# Fitting a nanobody to a nucleotidyltransferase domain protein

How does a binder grip a surface where greasy side chains lie among charges of both signs? Covering nonpolar groups releases water, but burying a charge without a partner is costly. This site, on a nucleotidyltransferase domain protein from Acididesulfobacillus acetoxydans, poses that problem across helix, strand and loop.

Target sequence: MLAFEAEIADITRQIGERFNPEQVYLFGSCAKGWAHSRSDIDLCIIMPTRDKRVLVRDMLLELNYERDVDIVVYTPEEWSKHSQDPSTFANVIRRTGVKLRG

Starting nanobody: EVQLLESGGGLVQPGGSLRLSCAASGRPVSALFMAWFRQAPGKERELVSEIDKFGNTDYADSVKGRFTISRDNSKNTLYLQMNSLKPEDTAVYYCNALDLRRHTADEYWGQGTLVTVSS

Structure prediction before any mutation:
């Protein structure tokens, strides 16, 4: 069972509606079942972008959420390439995360 | 408030190497989305490389394979290792940090360090 399930579902719905990413993964302590009351919601967003910095900024400013949220972005090309490579952070997310969308 | 101070610029021959440093204060570099930008005379400032708070890096096509961004959390410092330098790399290089928090985004710039690549 995922920690903060209702909060995670609501922010994922908002991300889907506003940004239409190809995939979303939950990772970190919430995905592993290690979450405590002050844990962040860690999200990995796979979608096209020319500027990851601006995309993360837009998400954090536009979305409605109460809990601290951290966002990492990979383009679909990067995800395809790196998520299969055991030496990468993307691979850790693929192996230990929970796919929420896509 | 985050303060950024660049160093390591200078004059170097084509094919040479330099390492730029950006010492940060006020926030740990591991909590920031950080980047190097550069601005050549008469041109607009352009993104060179970036590193997110999870350590993922990205590079402009013009520098891929030659430049490496990194950080040292114990020294609270961002680096740019520049190898195989070309005259077109001549620019003022700027350290940039975004402090992306719940519903806020604060951006900070260093003062810049000049890199000149010429024979």
């Amino acid at each position: 069972m995922l920690a903060f399930e209702a909060e995670i579902a609501d922010i994922t719905r908002q991300i889907g509606e506003r940004f239409n990413p190809e995939q979303v993964y939950l990772f970190g302590s919430c995905a592993k079942g290690w979450a405590h009351s002050r844990s962040d919601i860690d999200l990995c967003i796979i979608m096209p972008t020319r500027d990851k910095r601006v995309l993360v900024r837009d998400m954090l400013l536009e979305l409605n959420y109460e809990r601290d949220v951290d966002i990492v972005v990979y383009t679909p090309e990067e995800w395809s390439k790196h998520s299969q490579d055991p030496s990468t952070f993307a691979n850790v997310i693929r192996r230990t995360g929970v796919k929420l969308r896509g | 408030e985050v303060q950024l101070l660049e160093s390591g610029g200078g004059l170097v021959q084509p094919g040479g190497s330099l390492r730029l440093s950006c010492a940060a204060s006020g926030r740990p570099v591991s909590a920031l989305f950080m980047a190097w930008f550069r601005q050549a005379p008469g041109k607009e400032r352009e993104l060179v490389s970036e590193i997110d708070k999870f350590g993922n890096t990205d590079y402009a096509d013009s520098v891929k394979g030659r430049f490496t961004i990194s950080r040292d959390n114990s020294k609270n410092t961002l680096y740019l290792q520049m190898n195989s330098l070309k005259p077109e790399d001549t620019a003022v290089y700027y350290c940039n940090a975004l402090d992306l928090r719940r519903h806020t985004a604060d951006e900070y710039w260093g003062q810049g360090t000049l890199v000149t690549v010429s024979s």

Every structure and outcome here is computed, and none rests on a binding measurement. Residues are numbered sequentially along each chain, not by an antibody scheme. Each round mutates the best design so far and is compared with it.

## Round 1: F54W/T104S

In the nanobody's CDR2 loop, Phe54 rests on the target's Phe27, Asp70, Val72 and Phe89, while Thr104 in CDR3 grazes target Leu61. What comes of enlarging the first and trimming the second?

Prediction: The pair is harmless but brings no gain, so the starting design stays. Trp54 adds contact with target Ile71, and Ser104 still grazes Leu61. The extra contact does not translate into an advantage here.

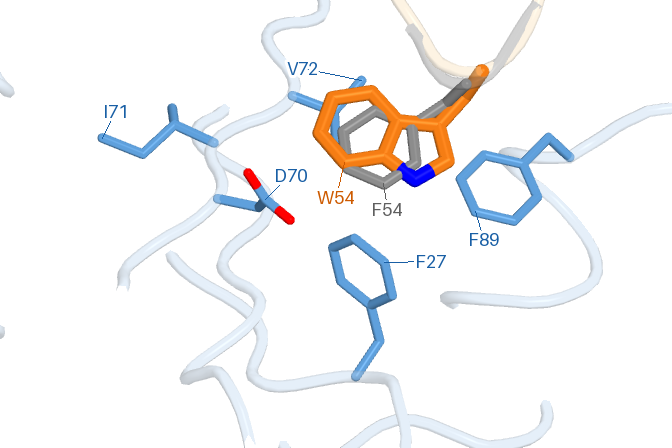
F54W beside target Phe27, Asp70, Ile71, Val72 and Phe89, with the old side chain gray, the new one orange and the target blue. Only one of the repeated predictions is pictured each time, with dashes for its possible hydrogen bonds; the discussion ignores those that don't recur across predictions.

## Round 2: F54M

Can flexible methionine replace the Phe54 ring against target Phe27, Val72 and Phe89?

Prediction: The calculation strongly disfavors it, and finds no reliable binding arrangement. Methionine is also nonpolar, so this patch probably wants a flat, rigid ring as well.

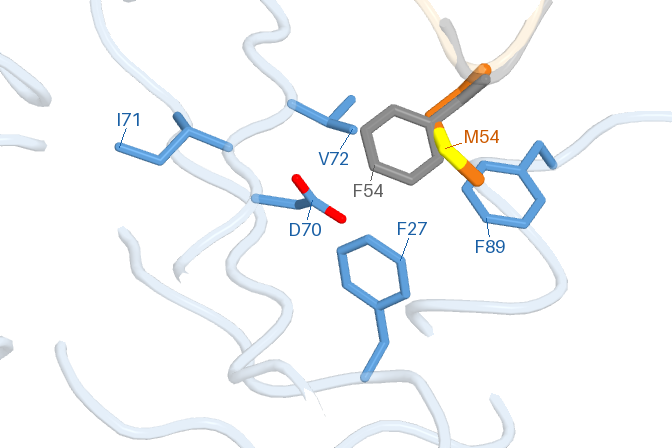
F54M near target Phe27, Val72 and Phe89.

## Round 3: F33W/L100F

Phe33 in CDR1 lies against Lys52 and Arg53 of a target helix, and Leu100 in CDR3 against its Val56 and Arg57. Is there room for larger side chains at both?

Prediction: This is expected to be a stronger binder, and becomes the best design so far. Trp33 now also reaches Val56, and Phe100 reaches Leu60. Elsewhere, nanobody Phe37 leaves Arg53, and nanobody Glu50 no longer sits near the like charge of target Asp51. Broader coverage of the helix may explain the gain, though neither mutation can be credited alone.

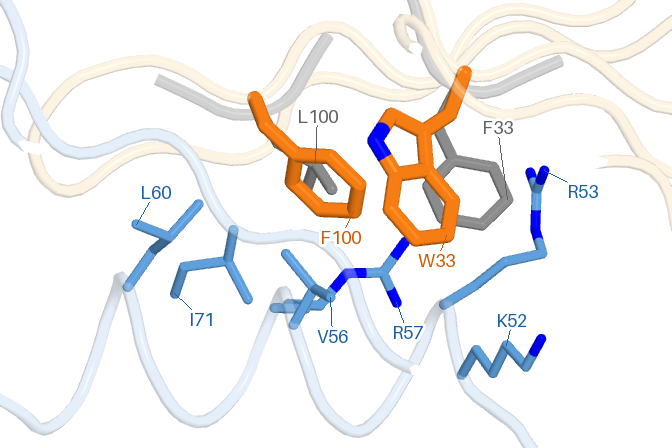
F33W and L100F by target Lys52, Arg53, Val56, Arg57 and Leu60.

## Round 4: F54W

With Trp33 and Phe100 in place, Phe54 still touches target Phe27, Asp70, Val72 and Phe89. What does tryptophan do now?

Prediction: F54W is strongly favored by the calculation and is carried forward. The larger ring keeps those partners and adds Ile71, plausibly covering the patch more fully. Yet round 1 made the same contacts without benefit. The changed background or the absence of T104S could matter, and the contacts cannot say which.

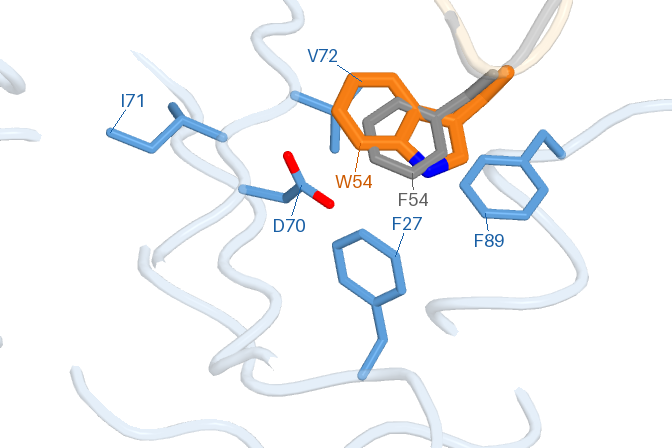
F54W against target Phe27, Asp70, Ile71, Val72 and Phe89.

## Round 5: L98S/A105G

In CDR3, Leu98 leans on target Arg53 and Ala105 on target Arg57. What if both shrink?

Prediction: A much weaker binder is expected, with no dependable placement on the target. Arginine has a hydrocarbon stem that nonpolar neighbors can cover. Losing that cover may hurt, and glycine may also loosen the loop.

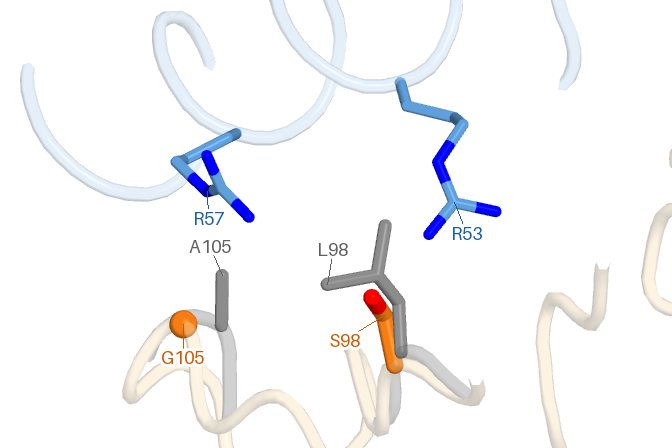
L98S and A105G, laid onto the earlier design's pose, near target Arg53 and Arg57.

## Round 6: D52F

The nanobody's Asp52, in CDR2, only brushes target Val72. How would phenylalanine fare there?

Prediction: It is predicted to be very harmful, leaving the complex uncertain. So slight a contact explains little; perhaps aspartate supports the shape of the loop bearing Trp54.

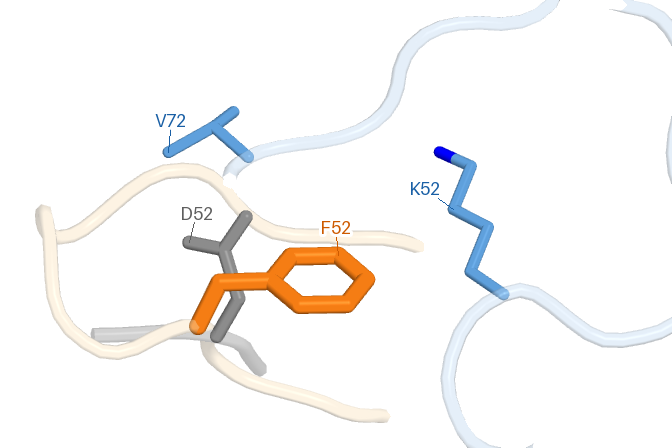
D52F near target Lys52 and Val72.

## Round 7: R102T

Arg102 in CDR3 meets a target loop, lying against Tyr65, hydrogen bonding to the Glu66 backbone and forming a salt bridge with Asp68. Can threonine stand in?

Prediction: R102T is heavily disfavored, and no trustworthy pose emerges. Short, neutral threonine probably lacks both the reach and the charge that this acidic loop calls for.

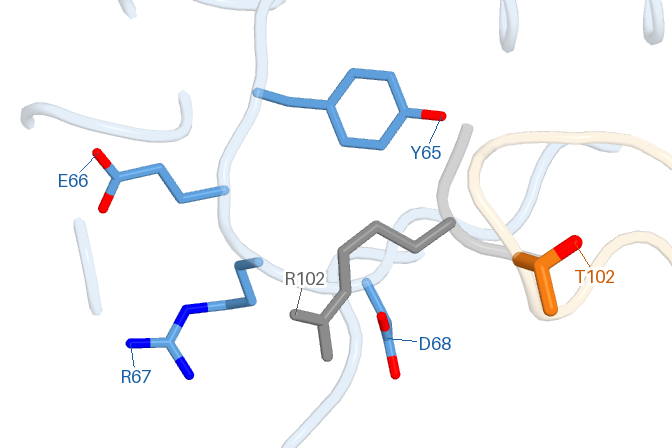
R102T beside target Tyr65, Glu66, Arg67 and Asp68.

## Round 8: F100Q/R102P

Phe100 now spans target Arg53, Val56, Arg57 and Leu60, while Arg102 pairs with target Asp68. What do glutamine and proline make of these places?

Prediction: Binding is expected to be far weaker. Gln100 retains only Val56 and Leu60, and Pro102 touches Asp68 without a salt bridge. The nanobody's His103 also loses its hydrogen bond to the Leu60 backbone. The damage likely reflects both thinner packing and lost polar interactions.

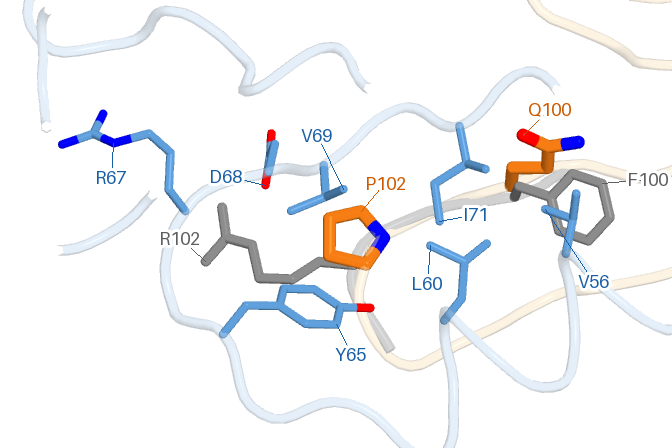
F100Q and R102P near target Val56, Leu60, Tyr65 and Asp68.

## Round 9: L98R/F100W

Leu98 and Phe100 both touch target Arg53, with Phe100 continuing along the helix. How do arginine and tryptophan compare?

Prediction: The calculation disfavors them by a wide margin and cannot place the nanobody with confidence. Arg98 may repel Arg53, or Trp100 may be too bulky; the pair leaves this open.

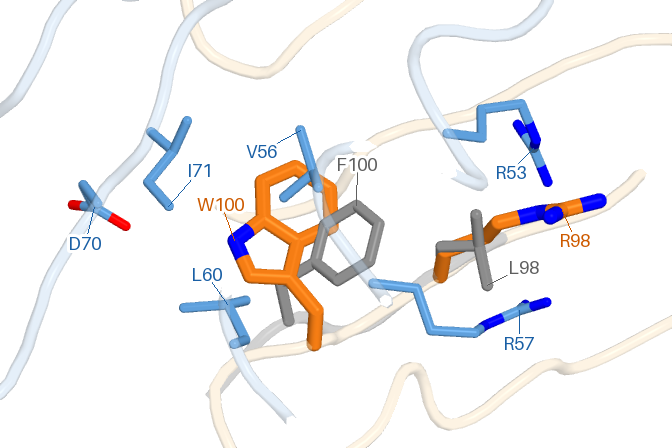
L98R and F100W, laid onto the earlier design's pose, by target Arg53, Val56, Arg57 and Leu60.

## Round 10: F100R/A105V

Phe100 covers target Val56 and Leu60 and, like Ala105, touches target Arg57. What follows from a charge at 100 and a branched side chain at 105?

Prediction: Together they are predicted to be very harmful, and the binding mode is unresolved. Arginine would bring positive charge to an already basic helix, and valine might crowd Arg57.

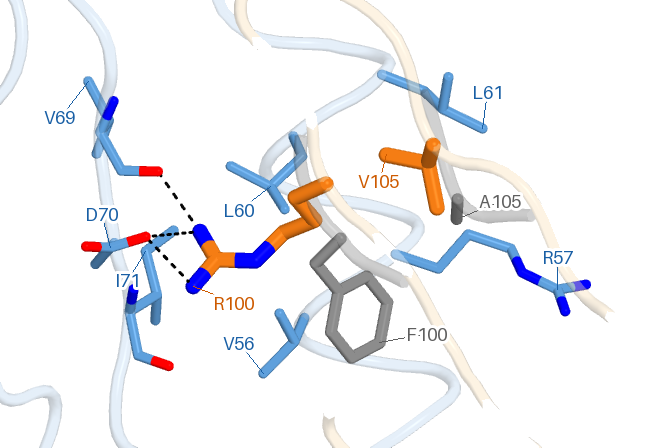
F100R and A105V near target Val56, Arg57, Leu60 and Leu61.

## Round 11: L98I/T104S

Leu98 sits on target Arg53, and Thr104 skims target Leu60 and Leu61. Do two conservative mutations register?

Prediction: The pair is predicted to be helpful, giving a new best design so far. Ile98 and Ser104 keep the same partners, while nanobody Glu107 loses a salt bridge with target Arg57. These contacts do not account for the gain, which cannot be assigned to either mutation.

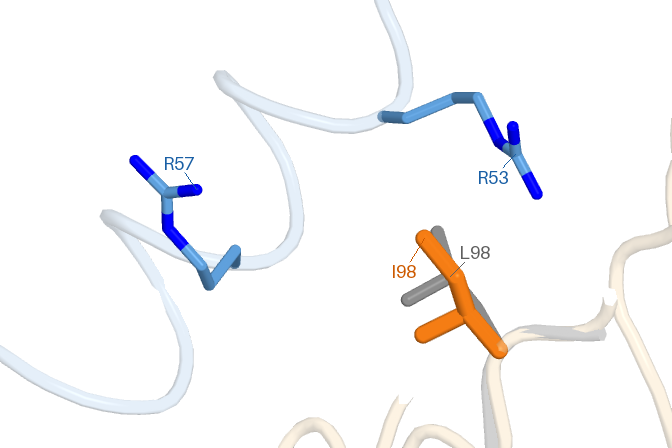
L98I beside target Arg53 and Arg57.

## Round 12: W54R/N56R

Trp54 covers the target patch around Phe27 and Phe89, and nearby Asn56 lies against target Tyr74 and hydrogen bonds to it. Would two arginines suit this area, with target Asp70 close by?

Prediction: The variant is expected to bind much more weakly, and its pose is unreliable. Any attraction to Asp70 seems too little to make up for replacing the ring and the asparagine.

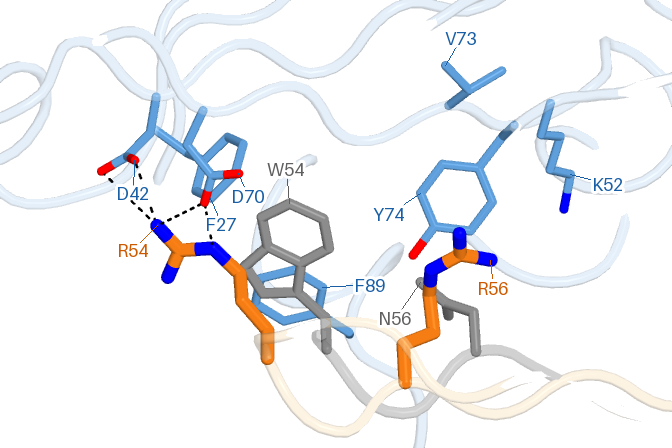
W54R and N56R near target Phe27, Asp70, Tyr74 and Phe89.

## Round 13: R102S

Arg102 still lies against target Tyr65 and pairs with Asp68. What does serine offer?

Prediction: R102S is strongly disfavored. Ser102 touches Tyr65 and hydrogen bonds to Asp68, but the nanobody shifts and its His103 loses the bond to the target's Leu60 backbone. A short, neutral donor appears a poor substitute for a long, charged one.

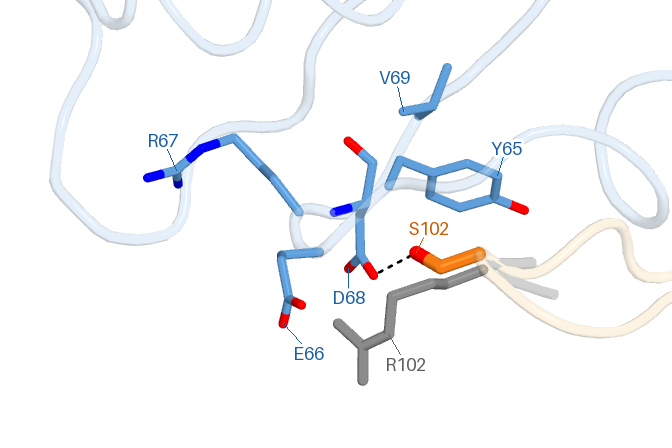
R102S beside target Tyr65, Glu66 and Asp68.

## Round 14: W54F/F100L

Trp54 contacts the target strand at Ile71 and Val72, and Phe100 the helix from Arg53 to Leu60. What if both return to their starting residues?

Prediction: The double reversal is predicted to be very harmful, with no convincing complex. This agrees with rounds 3 and 4, suggesting that the larger side chains matter, though their shares are not separated here.

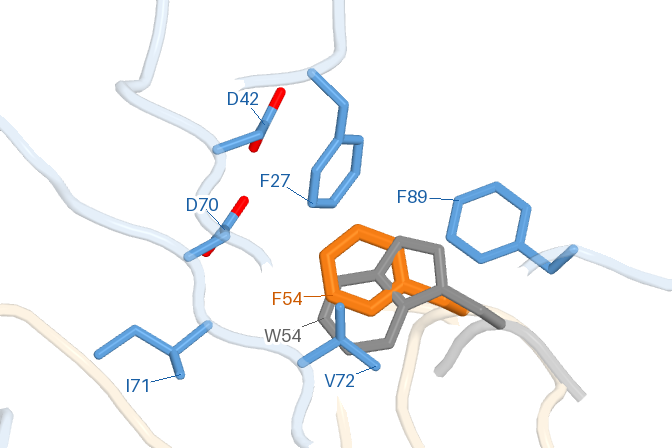
W54F near target Phe27, Ile71, Val72 and Phe89.

## Round 15: A35I

The nanobody's Ala35 makes only glancing contact with target Arg53. How does isoleucine fit?

Prediction: The calculation strongly disfavors A35I and settles on no clear pose. Extra bulk may crowd Arg53 or disturb the nanobody's own packing.

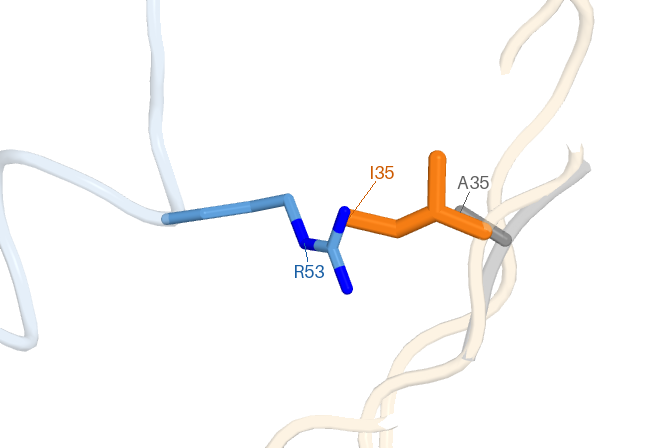
A35I, laid onto the earlier design's pose, beside target Arg53.

## Round 16: D52S/R102F

The nanobody's Asp52 grazes target Val72, and its Arg102 meets target Tyr65 and Asp68. What do serine and phenylalanine bring?

Prediction: A far weaker binder is expected, again without a secure pose. Phenylalanine might suit Tyr65 but cannot pair with Asp68. That fits the other replacements of Arg102, although D52S may contribute too.

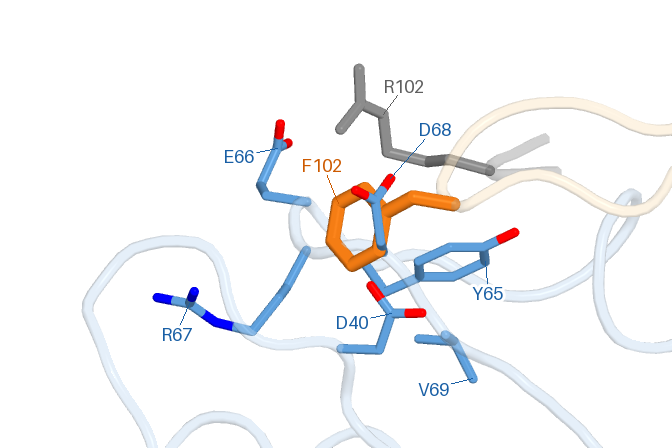
R102F, laid onto the earlier design's pose, near target Tyr65, Glu66 and Asp68.

## What this target wants

The best design overall comes from round 11 and carries F33W/F54W/L98I/L100F/T104S. Its modelled interface is confident, and it is expected to be a much stronger binder than the start.

Final nanobody: EVQLLESGGGLVQPGGSLRLSCAASGRPVSALWMAWFRQAPGKERELVSEIDKWGNTDYADSVKGRFTISRDNSKNTLYLQMNSLKPEDTAVYYCNAIDFRRHSADEYWGQGTLVTVSS

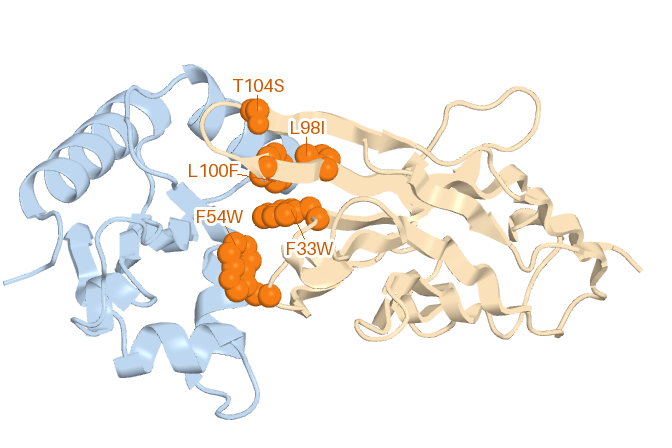
The final complex, with the target pale blue, the nanobody pale orange and side chains that differ from the start as orange spheres.

The predictions favor aromatic cover in two places. Nanobody Trp54 lies across target Phe27, Ile71, Val72 and Phe89, while Trp33 and Phe100 cover the helix from Lys52 to Leu60. Modest nonpolar side chains, Ile98 and Ala105, accompany them against the helix's arginines.

Around this packing, the predictions favor a long, positive side chain at nanobody position 102, paired with target Asp68. The model also pairs nanobody Glu50 with Arg53 and Lys53 with Asp70, and has hydrogen bonds from Asn56 to Tyr74, Asn96 to Arg53 and His103 to the target backbone, though none of these is tested alone.

The predictions argue against giving up the ring at 54, replacing Arg102, or adding bulk at 35 or 52. Polar or charged residues at 98 and 100 also look best avoided, though that evidence comes only from paired mutations.